# A nanobody against the helix and strand face of FDXACB1

The surface this nanobody covers on human ferredoxin-fold anticodon-binding domain-containing protein 1 (FDXACB1) consists of a helix, the loop that follows it and a neighbouring strand, with a second helix at one side. None of these binders has been made or assayed, so structures and outcomes alike are computed predictions.

Target sequence: LYPPCYVHDVSFWIDQKKGFDELEFHTVARAVSQDTIISIQFLSRFQHPKTQQVSLCYRLTYQTCDKALTQQQVASMQSQFRKEIQQHLYVIPR

Starting nanobody: QVQLQESGGGLVQPGGSLRLSCAASGFTFSSYAMYWVRQAPEKGLEWVSTINKGGSITYYADSVKGRFTVSRDNAKNTLYLQMNSLKPEDAAQYYCARDIYTYTYTGSKQRTVYSYQYRGQGTQVTVSS

Predicted starting complex, target first:
Amino acid sequence: LYPPCYVHDVSFWIDQKKGFDELEFHTVARAVSQDTIISIQFLSRFQHPKTQQVSLCYRLTYQTCDKALTQQQVASMQSQFRKEIQQHLYVIPR
Amino acid sequence: QVQLQESGGGLVQPGGSLRLSCAASGFTFSSYAMYWVRQAPEKGLEWVSTINKGGSITYYADSVKGRFTVSRDNAKNTLYLQMNSLKPEDAAQYYCARDIYTYTYTGSKQRTVYSYQYRGQGTQVTVSS
């Protein structure tokens, strides 16, 4: 019997001058989620035709064997993750 | 090959302090985020703390926030965990772990999967009156 699994996507505009540090993205994701994100999948890259801004989209999968996660806990972790990547990776969540 | 050696554990009374160290070798220490995890008897691994490769960003499990401080010295290839105000629930085997990614594919899309496979033998922390 598997524990519940929650999937949330995150998309954000990157700072093209600073670039996007994908390794730090993974580090932040694992830490903010209290190590409950078990995988991350890159979904897409979009470049806005007028502004040339670039956005990235990733799919985060939350699951743990040790305890049951609730939808409310995952939503809180996702919200915190969006704040932390904005602060530390200089991205603008969409 | 990757080697991690934890030390500094011991017996301490509630409210006491310990400082754990982790000596790293066999890889470029300064290129990896590092983790502290712990395991109490008959329980799974519990994440405790994370520090990024440069040491500028730290994170803590809610259960230890405000009491534990992670740090690293990249010149000495050493990771530290300062544990203050220790509680009985902190008693566990403590491991340092390297940030490890495994990539798999679903169709053409890459998926990153995490593990704590590279960790040391651990150091025991016991908290009792």

Residues are numbered sequentially along each chain, not by an antibody scheme. Each trial edits the best design so far, called the template, and is compared with it.

## Trial 1: Y59M

With Y59M in place, the target is predicted to be engaged far worse than by the template. Binder Y59, in CDR2, lies against target V28 and A31 on the first helix and hydrogen-bonds to E84 on the second. Methionine is hydrophobic but has neither ring nor hydroxyl, and the nanobody can no longer be placed reliably. Losing the bridge between the helices is a plausible cause. Y59 stays.

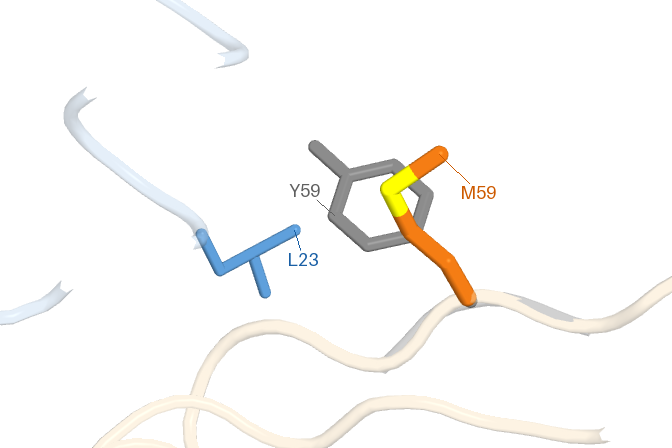
Y59M near target L23, with the old binder laid onto the new pose, the old side chain gray, the new one orange and the target blue. In every panel, a dashed line is a polar contact in that particular model; the text counts only contacts that most of the models share.

## Trial 2: Y114I

Y114I, evaluated in the model, neither helps nor hurts binding. In CDR3, Y114 hydrogen-bonds to target H26 and rests against H26, R30, I37, I38 and I40. Isoleucine keeps only R30 and I40, while binder Y101 gains hydrogen bonds to the target backbone at L23 and T27. Either the tyrosine's hydrogen bond is dispensable or such adjustments compensate. The template is unchanged.

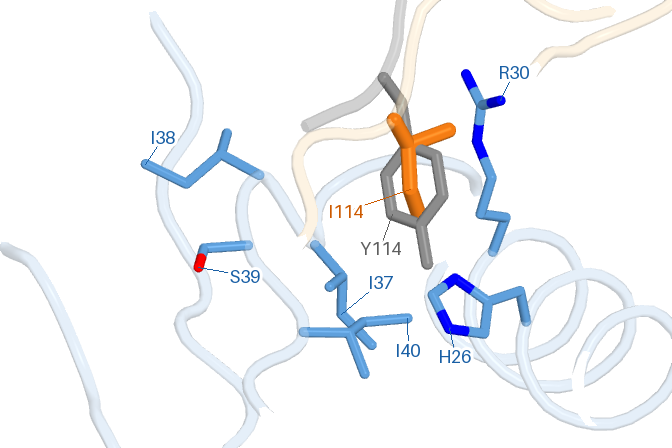
Y114I beside target H26, R30 and I37 through I40.

## Trial 3: Y114W

Per the model, Y114W enhances recognition of the target. Tryptophan also gives up target H26 and I38, but sits against R30, I37 and I40. No new partner explains the gain, though the broad indole may cover the isoleucines and the arginine's aliphatic stem more fully. W114 enters the template.

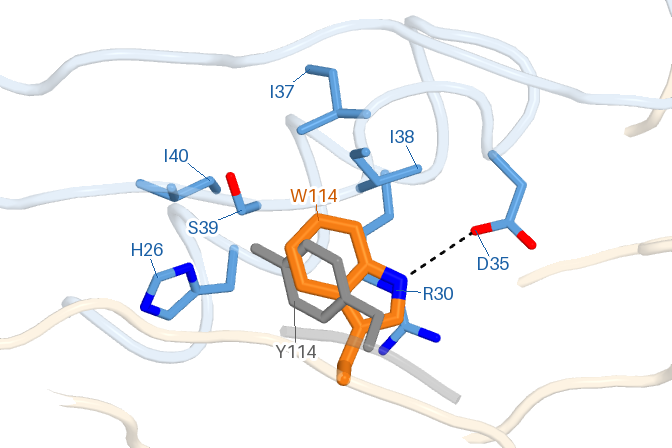
Y114W among target H26, R30, D35 and I37 through I40.

## Trial 4: K109Y and V113F

The predicted effect of K109Y with V113F on binding is negative. Both original CDR3 residues only graze the target strand. Y109 now meets target H26, hydrogen-bonds to R30 and pairs its backbone with I40, while F113 finds no lasting partner. The pose shifts, separating binder A33 from target T27 and binder W47 from target D35. The new contacts may come at the expense of the overall fit, but neither edit can be blamed alone. Both are dropped.

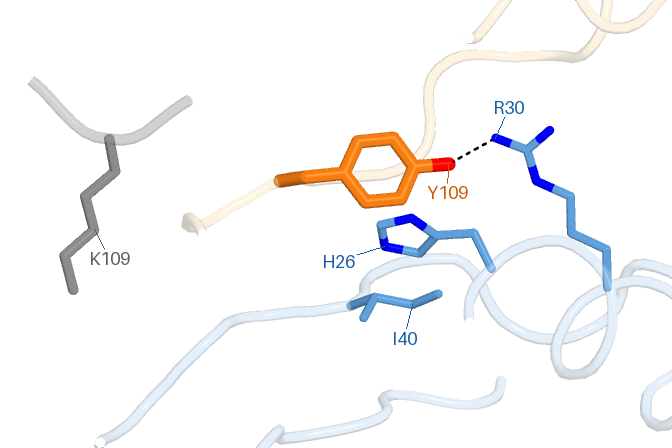
K109Y with target H26, R30 and I40, the old binder superposed on the new pose.

## Trial 5: Y59H

In terms of modelled binding, Y59H is a long step backward from the template. Here Y59 touches target A31, V32 and E84 and hydrogen-bonds to the glutamate. With histidine, no dependable pose emerges. Its ring is aromatic and can donate a hydrogen bond, but is probably too short and polar to do the tyrosine's job. The template keeps Y59.

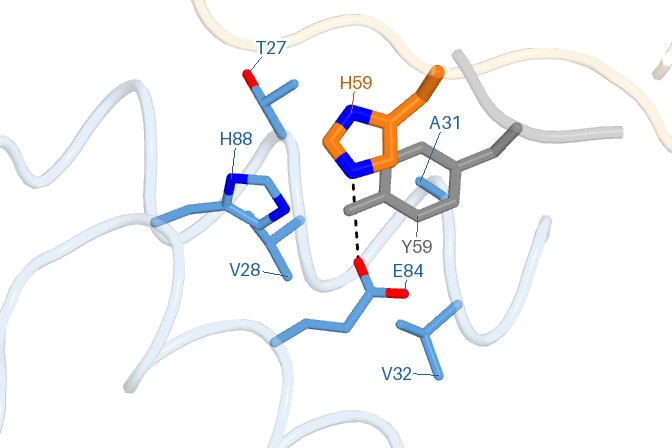
Y59H with target T27, V28, A31, V32, E84 and H88.

## Trial 6: Q110R and V113T

When Q110R and V113T are tried together, predicted binding rises sharply. Binder Q110 only skims target Q41 and F42, whereas R110 forms a salt bridge with target E22, leans on F42 and hydrogen-bonds to it backbone to backbone. Binder T113 settles against target S39, which the valine hardly reached.

An arginine that ties the acidic start of the helix to the strand is an attractive explanation, but the gain belongs to the pair. Both edits join W114 in the template.

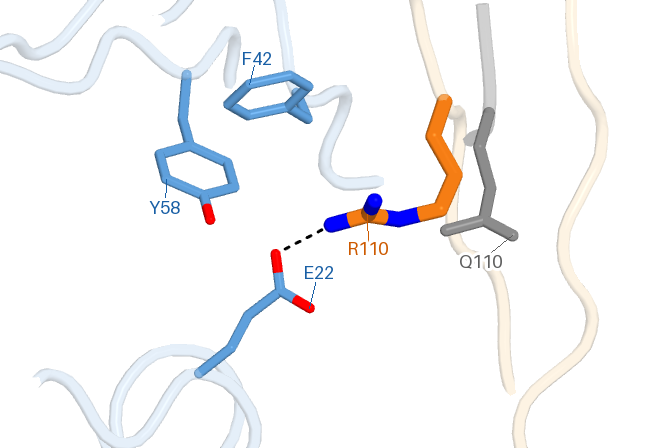
Q110R with target E22, F42 and Y58.

## Trial 7: W114N

With W114N in place, the nanobody is expected to engage the target much less well than the template does. The indole covers target R30 and I37 through I40, while asparagine instead hydrogen-bonds to the target backbone at D35 and I37. Given that isoleucine matches tyrosine and tryptophan beats it, this patch seems to reward nonpolar coverage more than hydrogen bonds. W114 is retained.

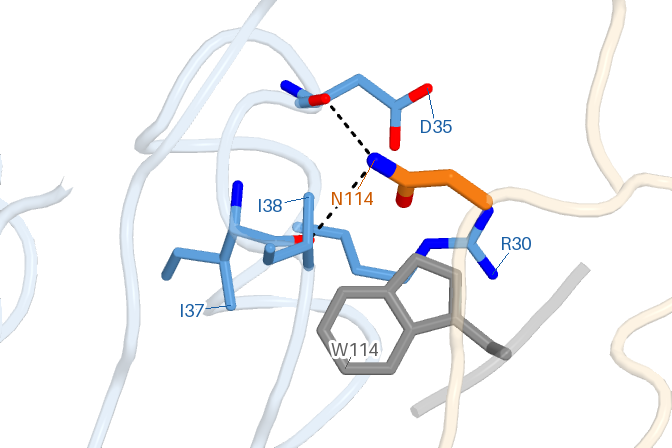
W114N near target R30, D35, I37 and I38, with the old binder overlaid on the new pose.

## Trial 8: Y59L and T113V

Evaluated together, Y59L and T113V badly hurt computed binding. In the template, Y59 spans target V28, A31, V32 and E84, and T113 touches target S39. The variant's placement is too uncertain to read contacts from. Leucine, which cannot hydrogen-bond to the glutamate, is the likelier culprit, since earlier templates dock with V113. Neither edit is kept.

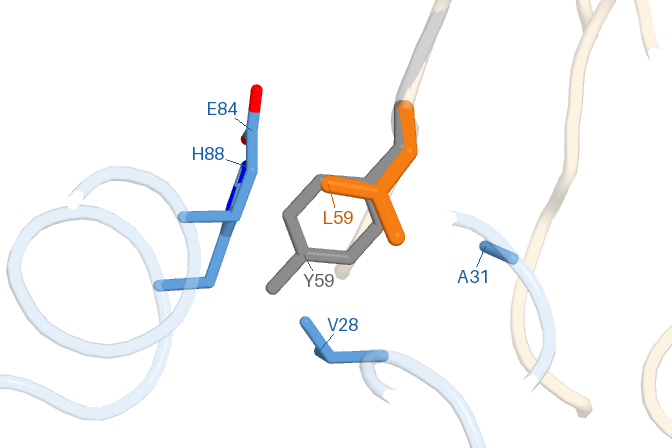
Y59L with target V28, A31, E84 and H88, the old binder fitted onto the new pose.

## Trial 9: T113H

Per the model, T113H probably leaves recognition of the target intact. Threonine rests on target S39, and histidine only brushes I38 and S39. That contact apparently contributes little, which suggests some freedom at this position. The template keeps T113.

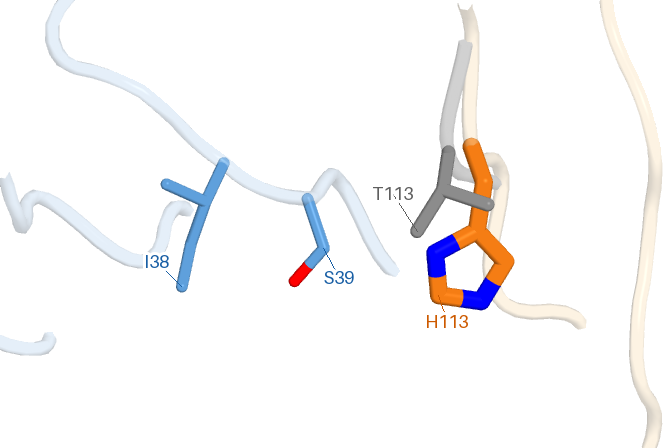
T113H beside target I38 and S39.

## Trial 10: Y59H and T113V

The computed effect of Y59H with T113V on binding is strongly negative. The edits remove the tyrosine spanning the target helices and the threonine on target S39, leaving no trustworthy docking. Y59H alone does similar damage in trial 5, so it probably suffices here, even with binder R110 present. The template stands.

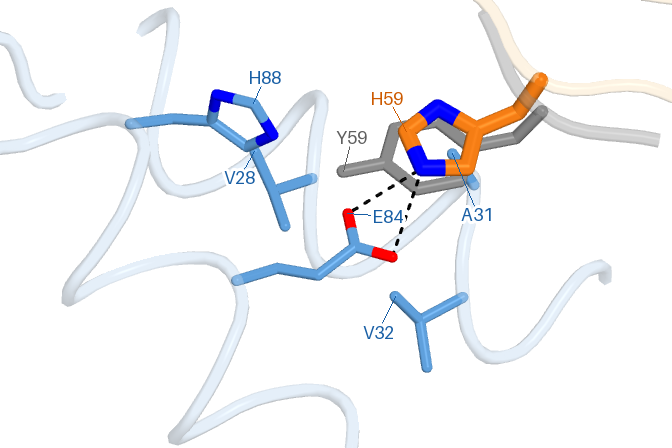
Y59H among target V28, A31, V32, E84 and H88.

## Trial 11: T112S

For predicted binding, T112S is an improvement over the template. In CDR3, T112 pairs its backbone with target I40 and presses against H26. Serine preserves the pairing and hydrogen-bonds to H26, perhaps because losing the methyl lets the hydroxyl turn toward the imidazole. The gain comes even though binder K109 and T113 lose their packing against target Q41 and S39, respectively. S112 is carried forward.

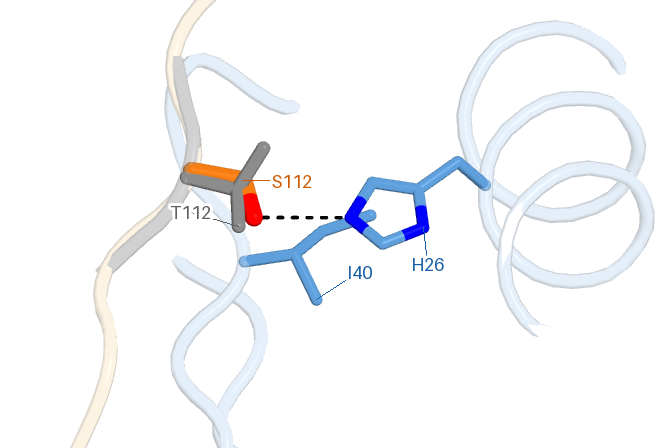
T112S with target H26 and I40.

## Trial 12: N52Y and Y101D

With N52Y and Y101D tried together, binding drops steeply in the model. In CDR2, N52 hydrogen-bonds to target E24, and tyrosine trades that bond for packing across E24, T27, V28 and H88. In CDR3, Y101 covers target L23 and H26 and hydrogen-bonds to R30, whereas aspartate makes no persistent contact. Binder Y35 also loses its bond to target R30. The wider packing does not rescue the pair, though each edit's share is unresolved. Both are discarded.

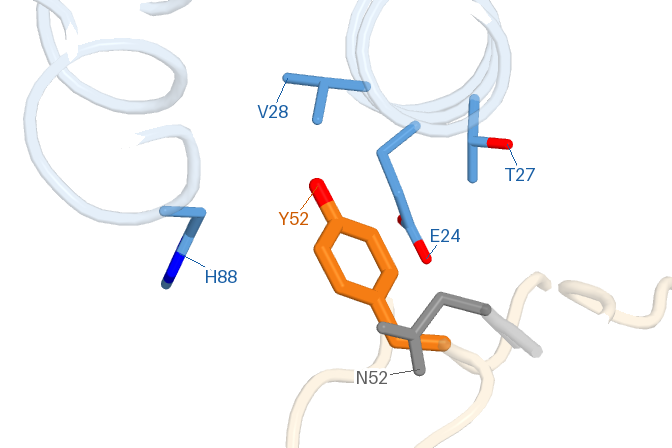
N52Y with target E24, T27, V28 and H88.

## Trial 13: Y101S

With Y101S in place, modelled engagement of the target is worse than the template's. Serine holds none of the tyrosine's contacts with target L23, H26 and R30. Nearby, binder S112 loses its bond to target H26, and binder W114 slips from target I37 and I38 toward H26. Like aspartate, serine seems too short to reach the helix, and the ring may also help seat the rest of CDR3. Y101 remains.

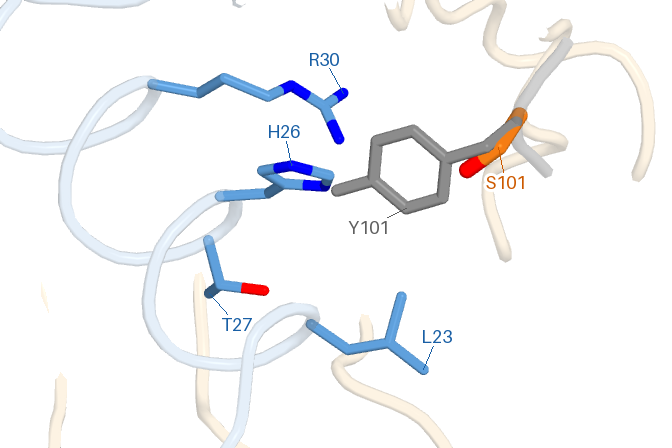
Y101S with target L23, H26, T27 and R30.

## Trial 14: Y35L and T50L

Evaluated as a pair, Y35L and T50L severely hurt predicted binding. Binder Y35, in CDR1, lies against target R30 and hydrogen-bonds to it, while leucine scarcely reaches it. In CDR2, L50 makes firmer contact with target T27 than threonine did, but binder A33 loses that same partner, and framework W47 leaves target A31 and D35. The lost hydrogen bond, crowding by L50 or both could be responsible. Neither edit is adopted.

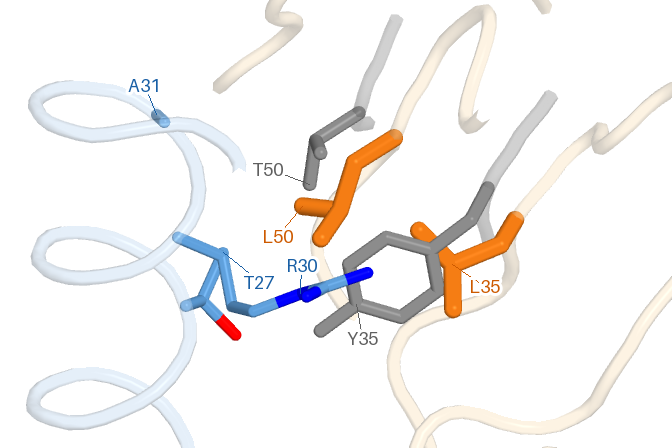
Y35L and T50L with target T27, R30 and A31.

## The final design: Q110R, T112S, V113T and Y114W

The best design is the template from trial 11. It differs from the start only in CDR3, has a confidently modelled interface and is predicted to bind far better.

Final sequence: QVQLQESGGGLVQPGGSLRLSCAASGFTFSSYAMYWVRQAPEKGLEWVSTINKGGSITYYADSVKGRFTVSRDNAKNTLYLQMNSLKPEDAAQYYCARDIYTYTYTGSKRRSTWSYQYRGQGTQVTVSS

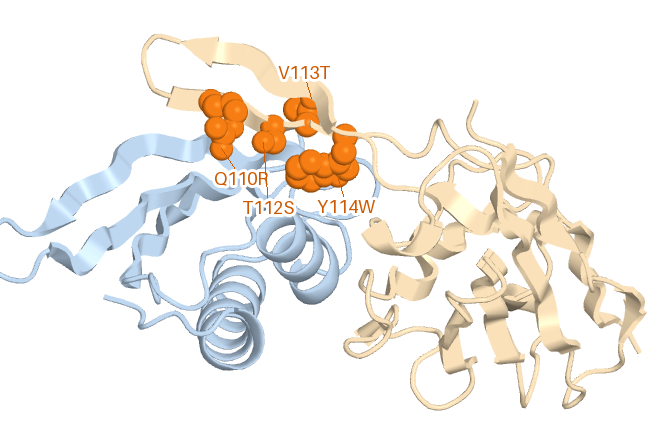
The whole final complex, with the target pale blue, the binder pale orange and the side chains changed by Q110R, T112S, V113T and Y114W as orange spheres.

## What this target wants from a binder

Along the strand, the predictions favor a CDR3 whose backbone at positions 110 and 112 pairs with target F42 and I40. Its preferred side chains reach the helix: arginine at 110 toward target E22, favored jointly with T113, and a small hydroxyl at 112 toward target H26. Binder position 114 does best with a broad aromatic over target R30, I37 and I40, while 113 accepts threonine or histidine.

On the helices, the predictions favor keeping the binder's tyrosines. Y59 combines packing around target A31 with a hydrogen bond to E84, and no replacement tried preserves a reliable pose. Y101 covers target L23 and H26 and bonds to R30. Binder Y35, N52 and T50 are sensible to keep, although the evidence comes only from paired edits.

The changes to avoid are replacing binder Y59, putting short polar residues at 101 or 114, and adding aromatic bulk at 109 and 113 together. In these models, new contacts at an edited position are worth little if the rest of the interface loosens.